The target is 50S ribosomal protein L29 from Bacillus.

Target sequence: MDEKTKELMKERINELKSELKQSVEEKEVVQSFINKQEGSIPTVVNDTLRRQIRKLTSNIKSIEASLKHYE

Starting nanobody, numbered sequentially along the chain: QVQLQESGGGLVQAGGSLTLSCAVSGLISSISFVGWFRQAPGKEREFVAAIYLIIDATYYTDSVKGRFTISRDNAKNTVFLQMNSLKPEDTAVYYCAAKLRSSFLSFRSPSGYAYWGQGTQVTVSS

All structures are computed rather than measured, as is every verdict on whether a change helps, harms or leaves binding alone.

## Round 1: position 33

With F33R, predicted affinity falls sharply. The binder's Phe33, in CDR1, only grazes target Val24, yet the arginine variant has no reliably modelled complex. So slight a contact does not explain the loss; the ring may instead support the neighboring binding loops.

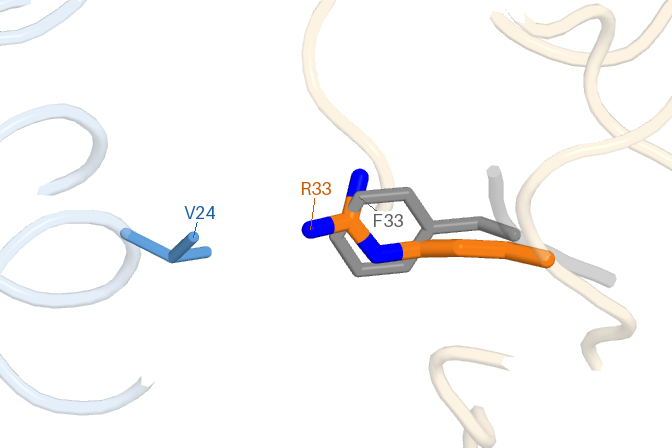
F33R beside target Val24, with the old side chain in gray, the new one in orange and target residues in blue. Throughout, dashed lines are the polar contacts of just the one model drawn; the description keeps to bonds found in a majority of the models.

## Round 2: position 106

S106N ranks lower than the parent sequence. In CDR3, Ser106 hydrogen-bonds to target Glu28, whereas the longer asparagine merely rests against Glu28 and Gln31. Elsewhere, binder Ile55 gains contact with target Leu20, and binder Tyr59 lies against target Lys21 and hydrogen-bonds to its backbone. However, the salt bridge from binder Arg101 to target Glu64 breaks. The lost polar interactions appear to outweigh the gains.

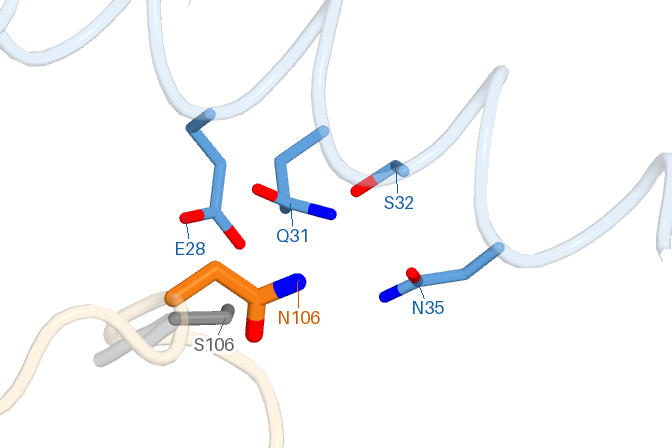
S106N with target Glu28, Gln31, Ser32 and Asn35.

## Round 3: position 33

F33N is strongly disfavored by the calculation. Replacing the ring near target Val24 with a small, neutral amide leaves the binder without a dependable placement. Arginine's charge and length therefore seem not to be the whole problem at this position.

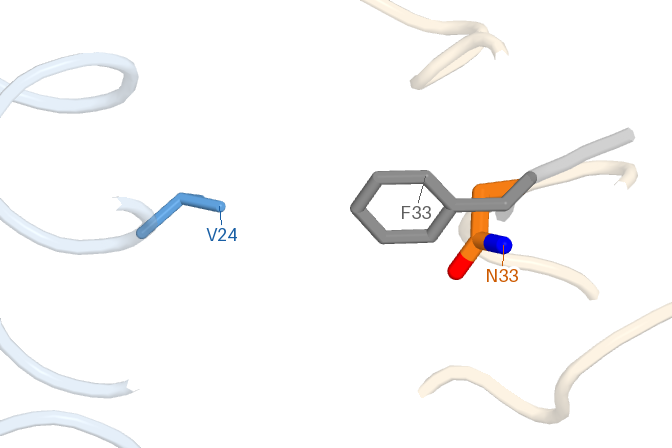
F33N near target Val24.

## Round 4: position 100

L100P raises predicted affinity, and the variant becomes the parent sequence. Neither leucine nor proline at this CDR3 position holds a lasting contact with the target, but binder Phe104 now settles against target Thr57. Proline restricts backbone motion, so it may help by holding the loop in a shape suited to the target.

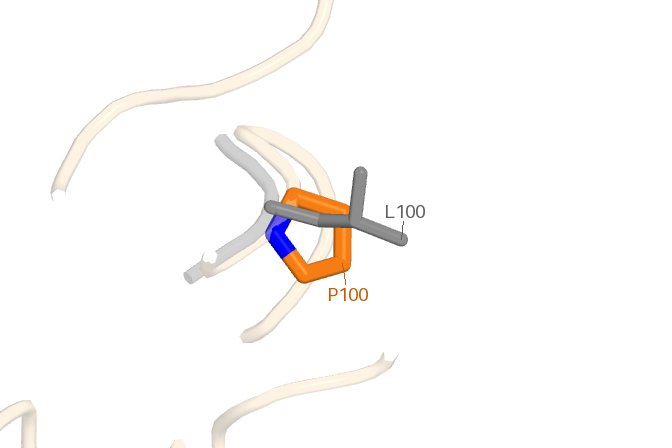
L100P, with no target residue near enough to be drawn.

## Round 5: position 52

Computed binding goes down steeply with Y52M. Tyr52 in CDR2 lies against target Leu20 and Val24 and hydrogen-bonds to Glu64. Methionine keeps the nonpolar contacts, and binder Ile55 also reaches Leu20, but the hydrogen bond is gone. The site seems to need more than hydrophobic bulk, favoring a rigid ring tipped with a hydroxyl.

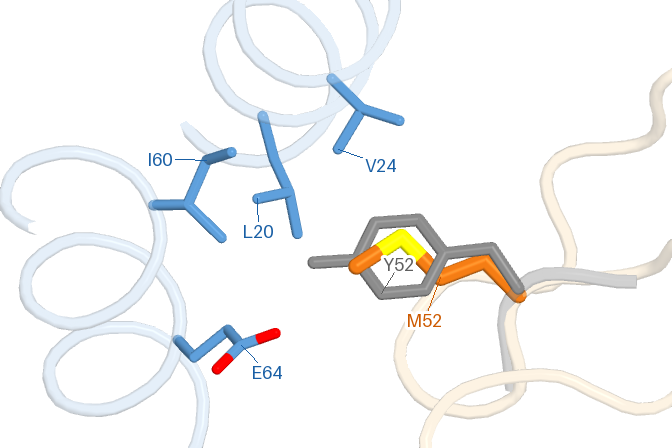
Y52M among target Leu20, Val24, Ile60 and Glu64.

## Round 6: positions 55 and 104

For I55V+F104L, predicted affinity is much lower. In the parent sequence, Ile55 of CDR2 nestles against target Lys17 and Lys21. Phe104 of CDR3 covers target Thr57 and Lys61 and makes a backbone hydrogen bond to Lys27. Both replacements remove nonpolar surface, and the complex can no longer be modelled with confidence. This round cannot apportion the loss between them.

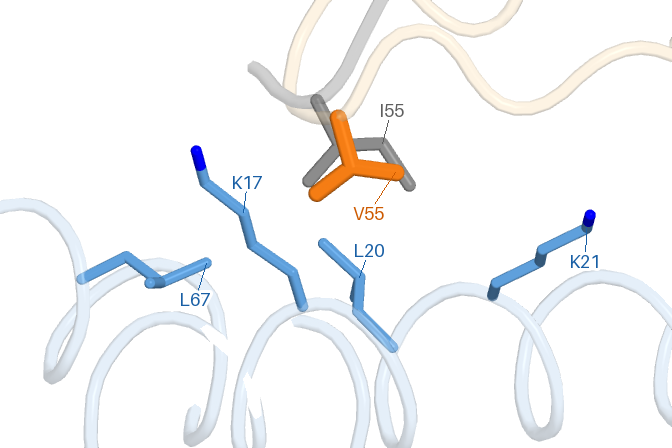
I55V with target Lys17, Leu20, Lys21 and Leu67.

## Round 7: position 33

F33Y ranks far below the parent sequence. Tyrosine adds only a hydroxyl to the ring that brushes target Val24, yet no trustworthy binding arrangement emerges. Aromatic character alone is apparently insufficient, perhaps because the surroundings cannot accommodate a polar tip.

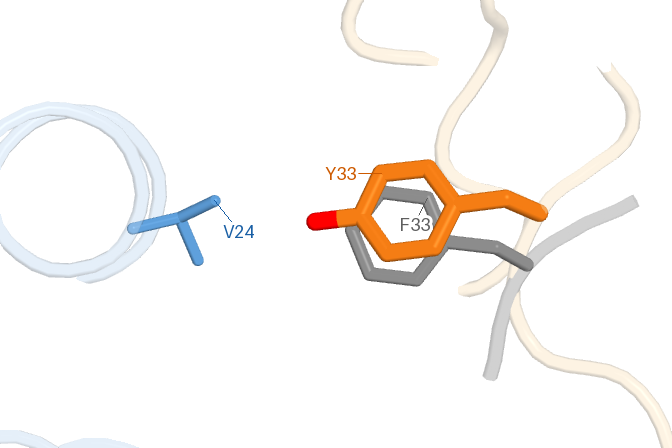
F33Y alongside target Val24.

## Round 8: position 33

Predicted affinity drops heavily with F33S. Serine removes the ring next to target Val24, and the binder's placement again becomes uncertain. Large and small polar replacements have now fared alike, consistent with a structural role for phenylalanine that its faint target contact does not reveal.

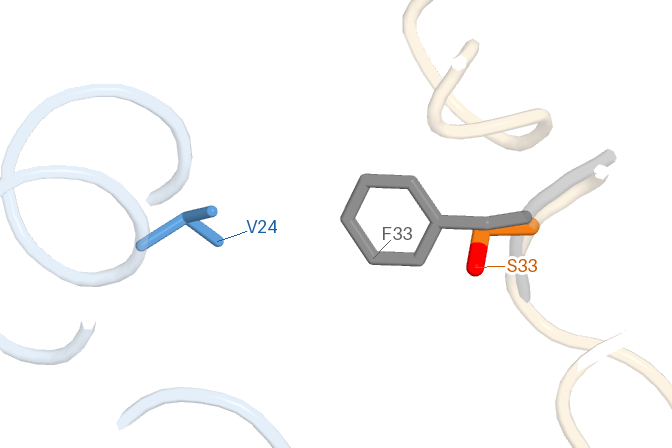
F33S and target Val24.

## Round 9: position 59

The calculation strongly disfavors Y59Q. Tyr59 in CDR2 rests against target Glu25, while the glutamine variant yields no credible complex. Glutamine can form hydrogen bonds but lacks a broad, flat face, which may be what this part of the target helix requires.

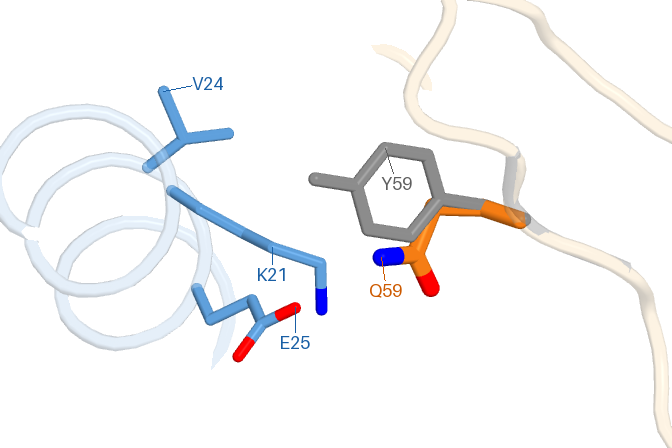
Y59Q with target Lys21, Val24 and Glu25, the variant superimposed on the earlier design's pose.

## Round 10: positions 101 and 104

With R101Y+F104L, computed binding goes up, and both changes enter the parent sequence. Binder Arg101 formed a salt bridge with target Glu64, but in the starting model it also sat near the like-charged Lys68. Tyrosine lies against both residues, plausibly gaining surface contact while avoiding repulsion. Leu104 retains the backbone hydrogen bond to target Lys27 but gives up the contacts with Thr57 and Lys61.

Neither change can be credited alone here. Leucine is evidently tolerated at 104 in this setting, which casts some suspicion on I55V in round 6.

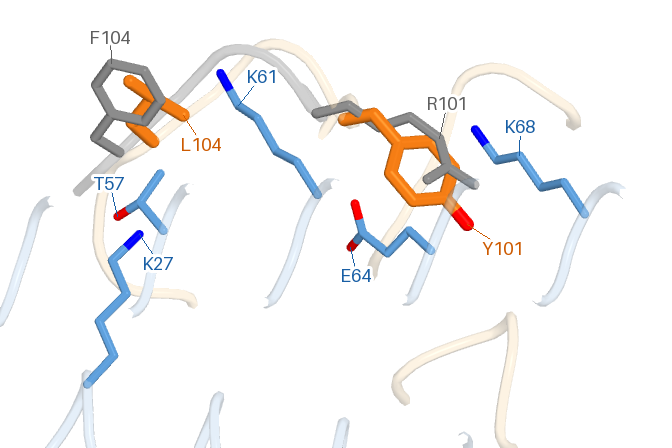
R101Y+F104L with target Lys27, Thr57, Lys61, Glu64 and Lys68.

## Round 11: positions 33 and 59

F33W+Y59Q lowers predicted affinity by a wide margin. The binder adopts a different pose, in which Trp33 contacts and hydrogen-bonds to target Glu26 instead of skimming Val24. Gln59 has only a glancing contact with Glu25 and Val29, in place of tyrosine's firmer one with Glu25. The new hydrogen bond does not appear to compensate for the rearrangement. Since Y59Q was already unfavorable alone, tryptophan's own effect is unclear.

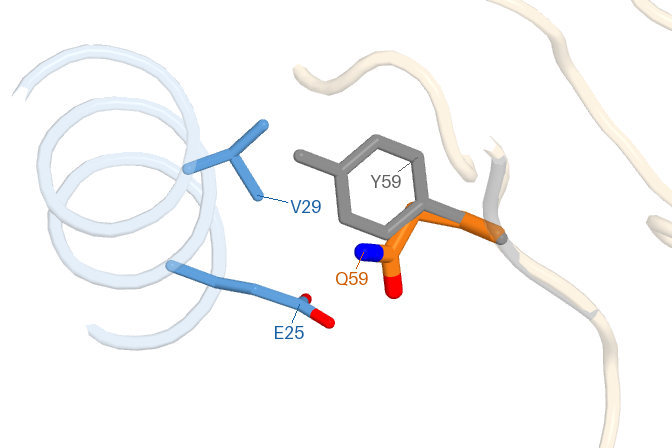
Y59Q with target Glu25 and Val29, the old binder superimposed on the new pose.

## Round 12: positions 57 and 101

A57G+Y101K ranks much lower. Binder Ala57 in CDR2 sits against target Lys21, which glycine scarcely reaches. Lys101 loses tyrosine's contacts with target Glu64 and Lys68 and brings a positive charge close to the latter.

Binder Thr58 gains a backbone hydrogen bond to Lys21, and Tyr59 also meets that residue. Against this, binder Ile54 leaves target Leu67, Leu104 loses its backbone bond to Lys27, and the salt bridge from binder Arg108 to target Glu28 disappears. Charge repulsion and a looser CDR2 could both contribute.

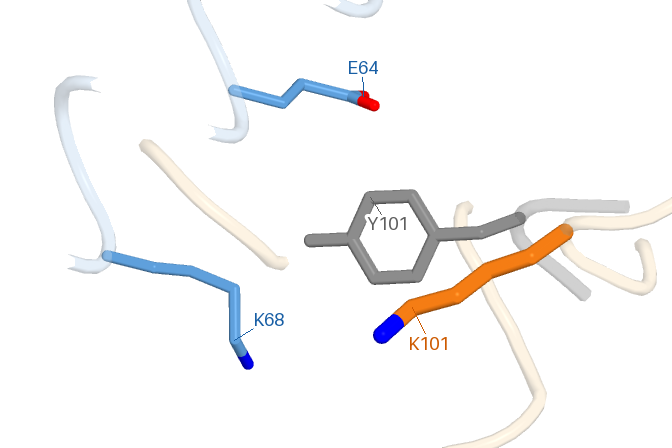
Y101K beside target Glu64 and Lys68.

## Round 13: position 55

I55W brings a large fall in predicted affinity. Isoleucine fits against target Lys17 and Lys21, probably along their hydrocarbon stems, whereas the tryptophan variant cannot be placed reliably. The indole ring may be too bulky for this space.

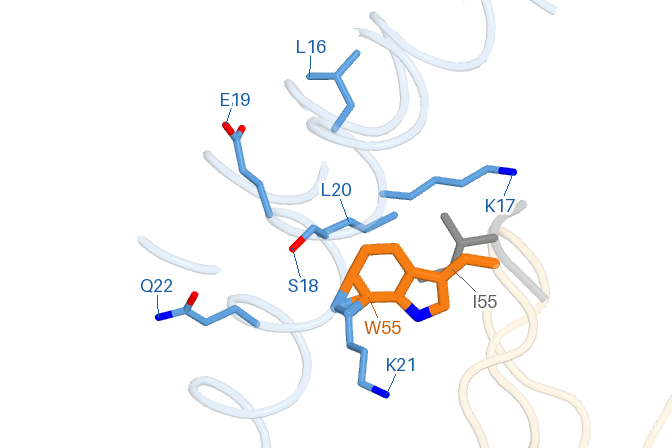
I55W with the target stretch from Leu16 to Gln22.

## Round 14: position 52

Under Y52R, computed binding goes far down. Arginine could in principle pair with target Glu64, the partner of tyrosine's hydroxyl, but no convincing complex forms in the model. A flexible, charged side chain is probably a poor substitute for the ring against Leu20 and Val24.

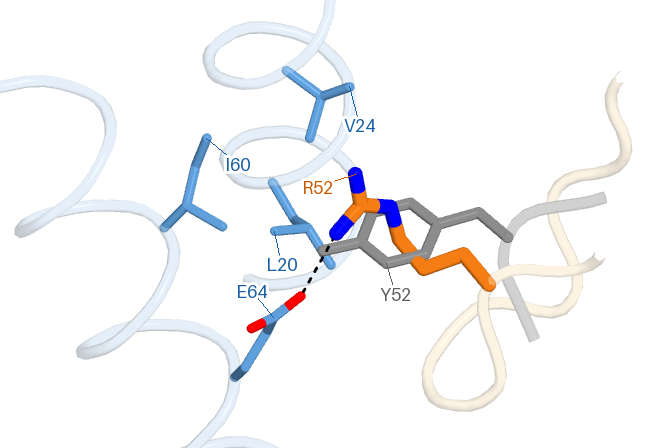
Y52R among target Leu20, Val24, Ile60 and Glu64.

## Round 15: position 104

L104D is favored by the calculation and is carried into the parent sequence. Aspartate keeps leucine's backbone hydrogen bond to target Lys27, restores contact with Thr57 and adds a salt bridge to Lys61. Charge complementarity is the likely benefit: a short acidic side chain engages a lysine with which leucine had no steady contact.

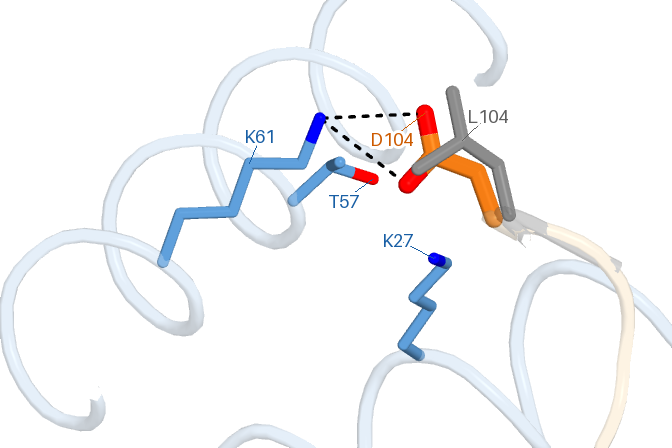
L104D with target Lys27, Thr57 and Lys61.

## Round 16: position 55

Predicted affinity is far lower for I55N. Asparagine is close to isoleucine in size but polar, and with it facing target Lys17 and Lys21 the model finds no secure pose. Together with the tryptophan result, this suggests that both nonpolar character and shape matter here.

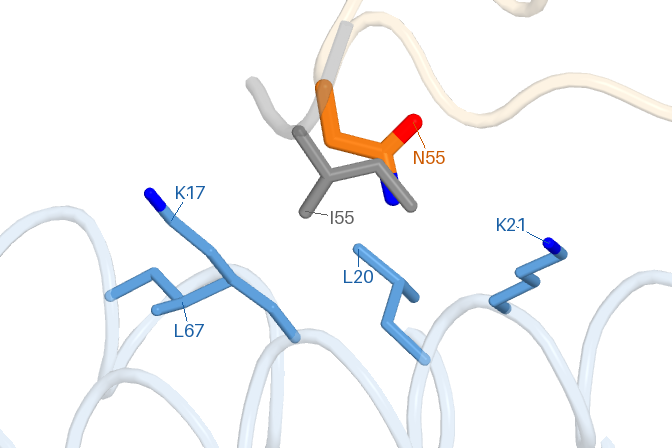
I55N with target Lys17, Leu20, Lys21 and Leu67.

## Round 17: positions 52 and 107

Y52N+F107R is heavily disfavored by the calculation. The changes remove Tyr52, which bridges target Leu20, Val24 and Glu64, and Phe107 of CDR3, which lies over Val24 and Glu28 and bonds to Glu28 through its backbone. The resulting complex is too uncertain to interpret. Stripping both rings from around Val24 is a plausible cause, though their separate contributions are unknown.

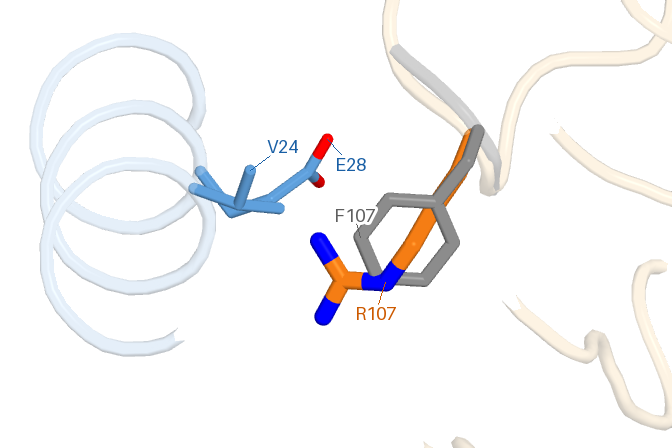
F107R with target Val24 and Glu28, the variant superimposed on the earlier design's pose.

## Round 18: position 101

Y101R, a return to the starting residue, sends predicted affinity sharply down. Arginine loses tyrosine's contacts with target Glu64 and Lys68 without recovering its former salt bridge, and the pose shifts. Binder Thr58 and Tyr59 gain hydrogen bonds with target Lys21, against which Tyr59 also rests. Meanwhile, binder Ile54 parts from target Leu67, and Asp104 loses its hold on Lys27 and Thr57.

This single change shows that the calculation prefers tyrosine in the present sequence, and supports its contribution in round 10.

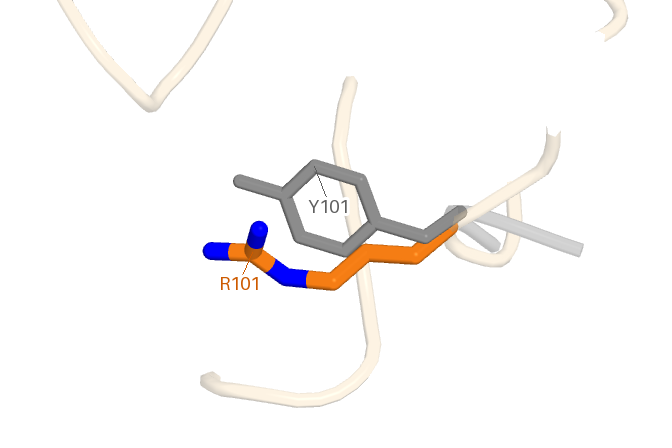
Y101R, with the old binder superimposed on the new pose and no target residue near enough to be drawn.

## Round 19: positions 55 and 59

I55F+Y59R ranks far lower than the parent sequence. A ring replaces the isoleucine against target Lys17 and Lys21, arginine replaces the tyrosine against Glu25, and no well-defined complex results. The opportunity to pair with Glu25 does not rescue the variant. Crowding at 55 and loss of the ring at 59 would each fit earlier rounds, but are not separated here.

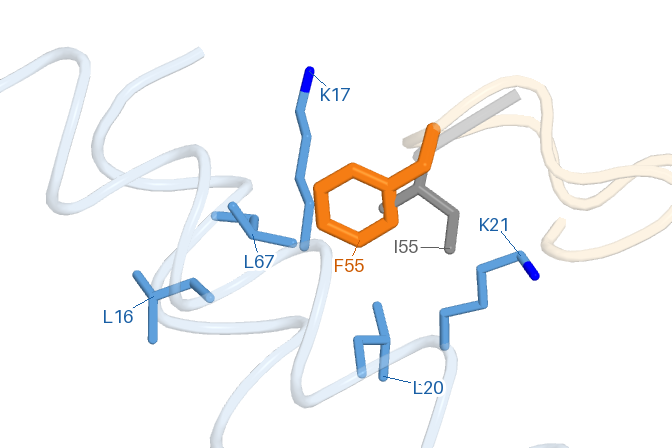
I55F with target Leu16, Lys17, Leu20, Lys21 and Leu67, the variant superimposed on the earlier design's pose.

## Resulting design and target preferences

The best design comes from round 15 and carries L100P+R101Y+F104D relative to the start. Its predicted affinity is much higher, and its interface is modelled with confidence.

Final sequence: QVQLQESGGGLVQAGGSLTLSCAVSGLISSISFVGWFRQAPGKEREFVAAIYLIIDATYYTDSVKGRFTISRDNAKNTVFLQMNSLKPEDTAVYYCAAKPYSSDLSFRSPSGYAYWGQGTQVTVSS

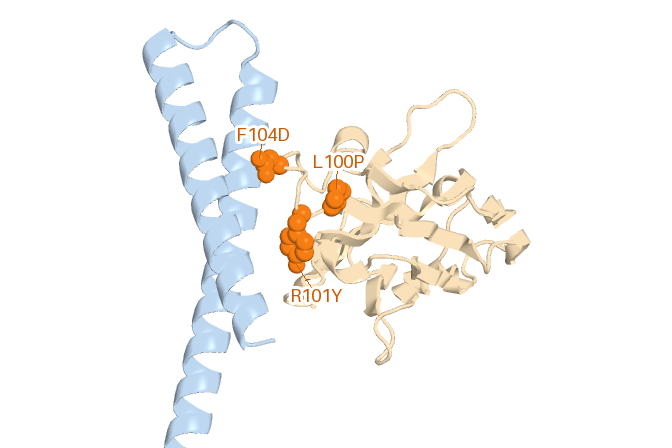
The whole final complex, with the target in pale blue, the binder in pale orange and side chains that differ from the start as orange spheres.

The predictions favor a binder that covers the target's helical surface with nonpolar and aromatic side chains, secured by well-placed polar bonds. In CDR2, they favor Tyr52 against target Leu20 and Val24 with its hydrogen bond to Glu64, the mid-sized, nonpolar Ile55 against Lys17 and Lys21, and the Tyr59 ring against Glu25. Binder Ile54 on target Glu64 and Leu67, and Ala57 on Lys21, complete this patch, although neither was tested alone.

In CDR3, the predictions favor proline at 100, probably for loop shape, tyrosine at 101 across target Glu64 and Lys68, and aspartate at 104 opposite Lys61. Target Glu28 is held by binder Ser106, Phe107 and Arg108; of these, only Ser106 was changed alone, and it is preferred to asparagine.

The calculations argue against a positive charge at binder position 101, bulky or polar residues at 55, and loss of the tyrosines at 52 and 59. They also favor keeping Phe33, despite how little of the target it touches.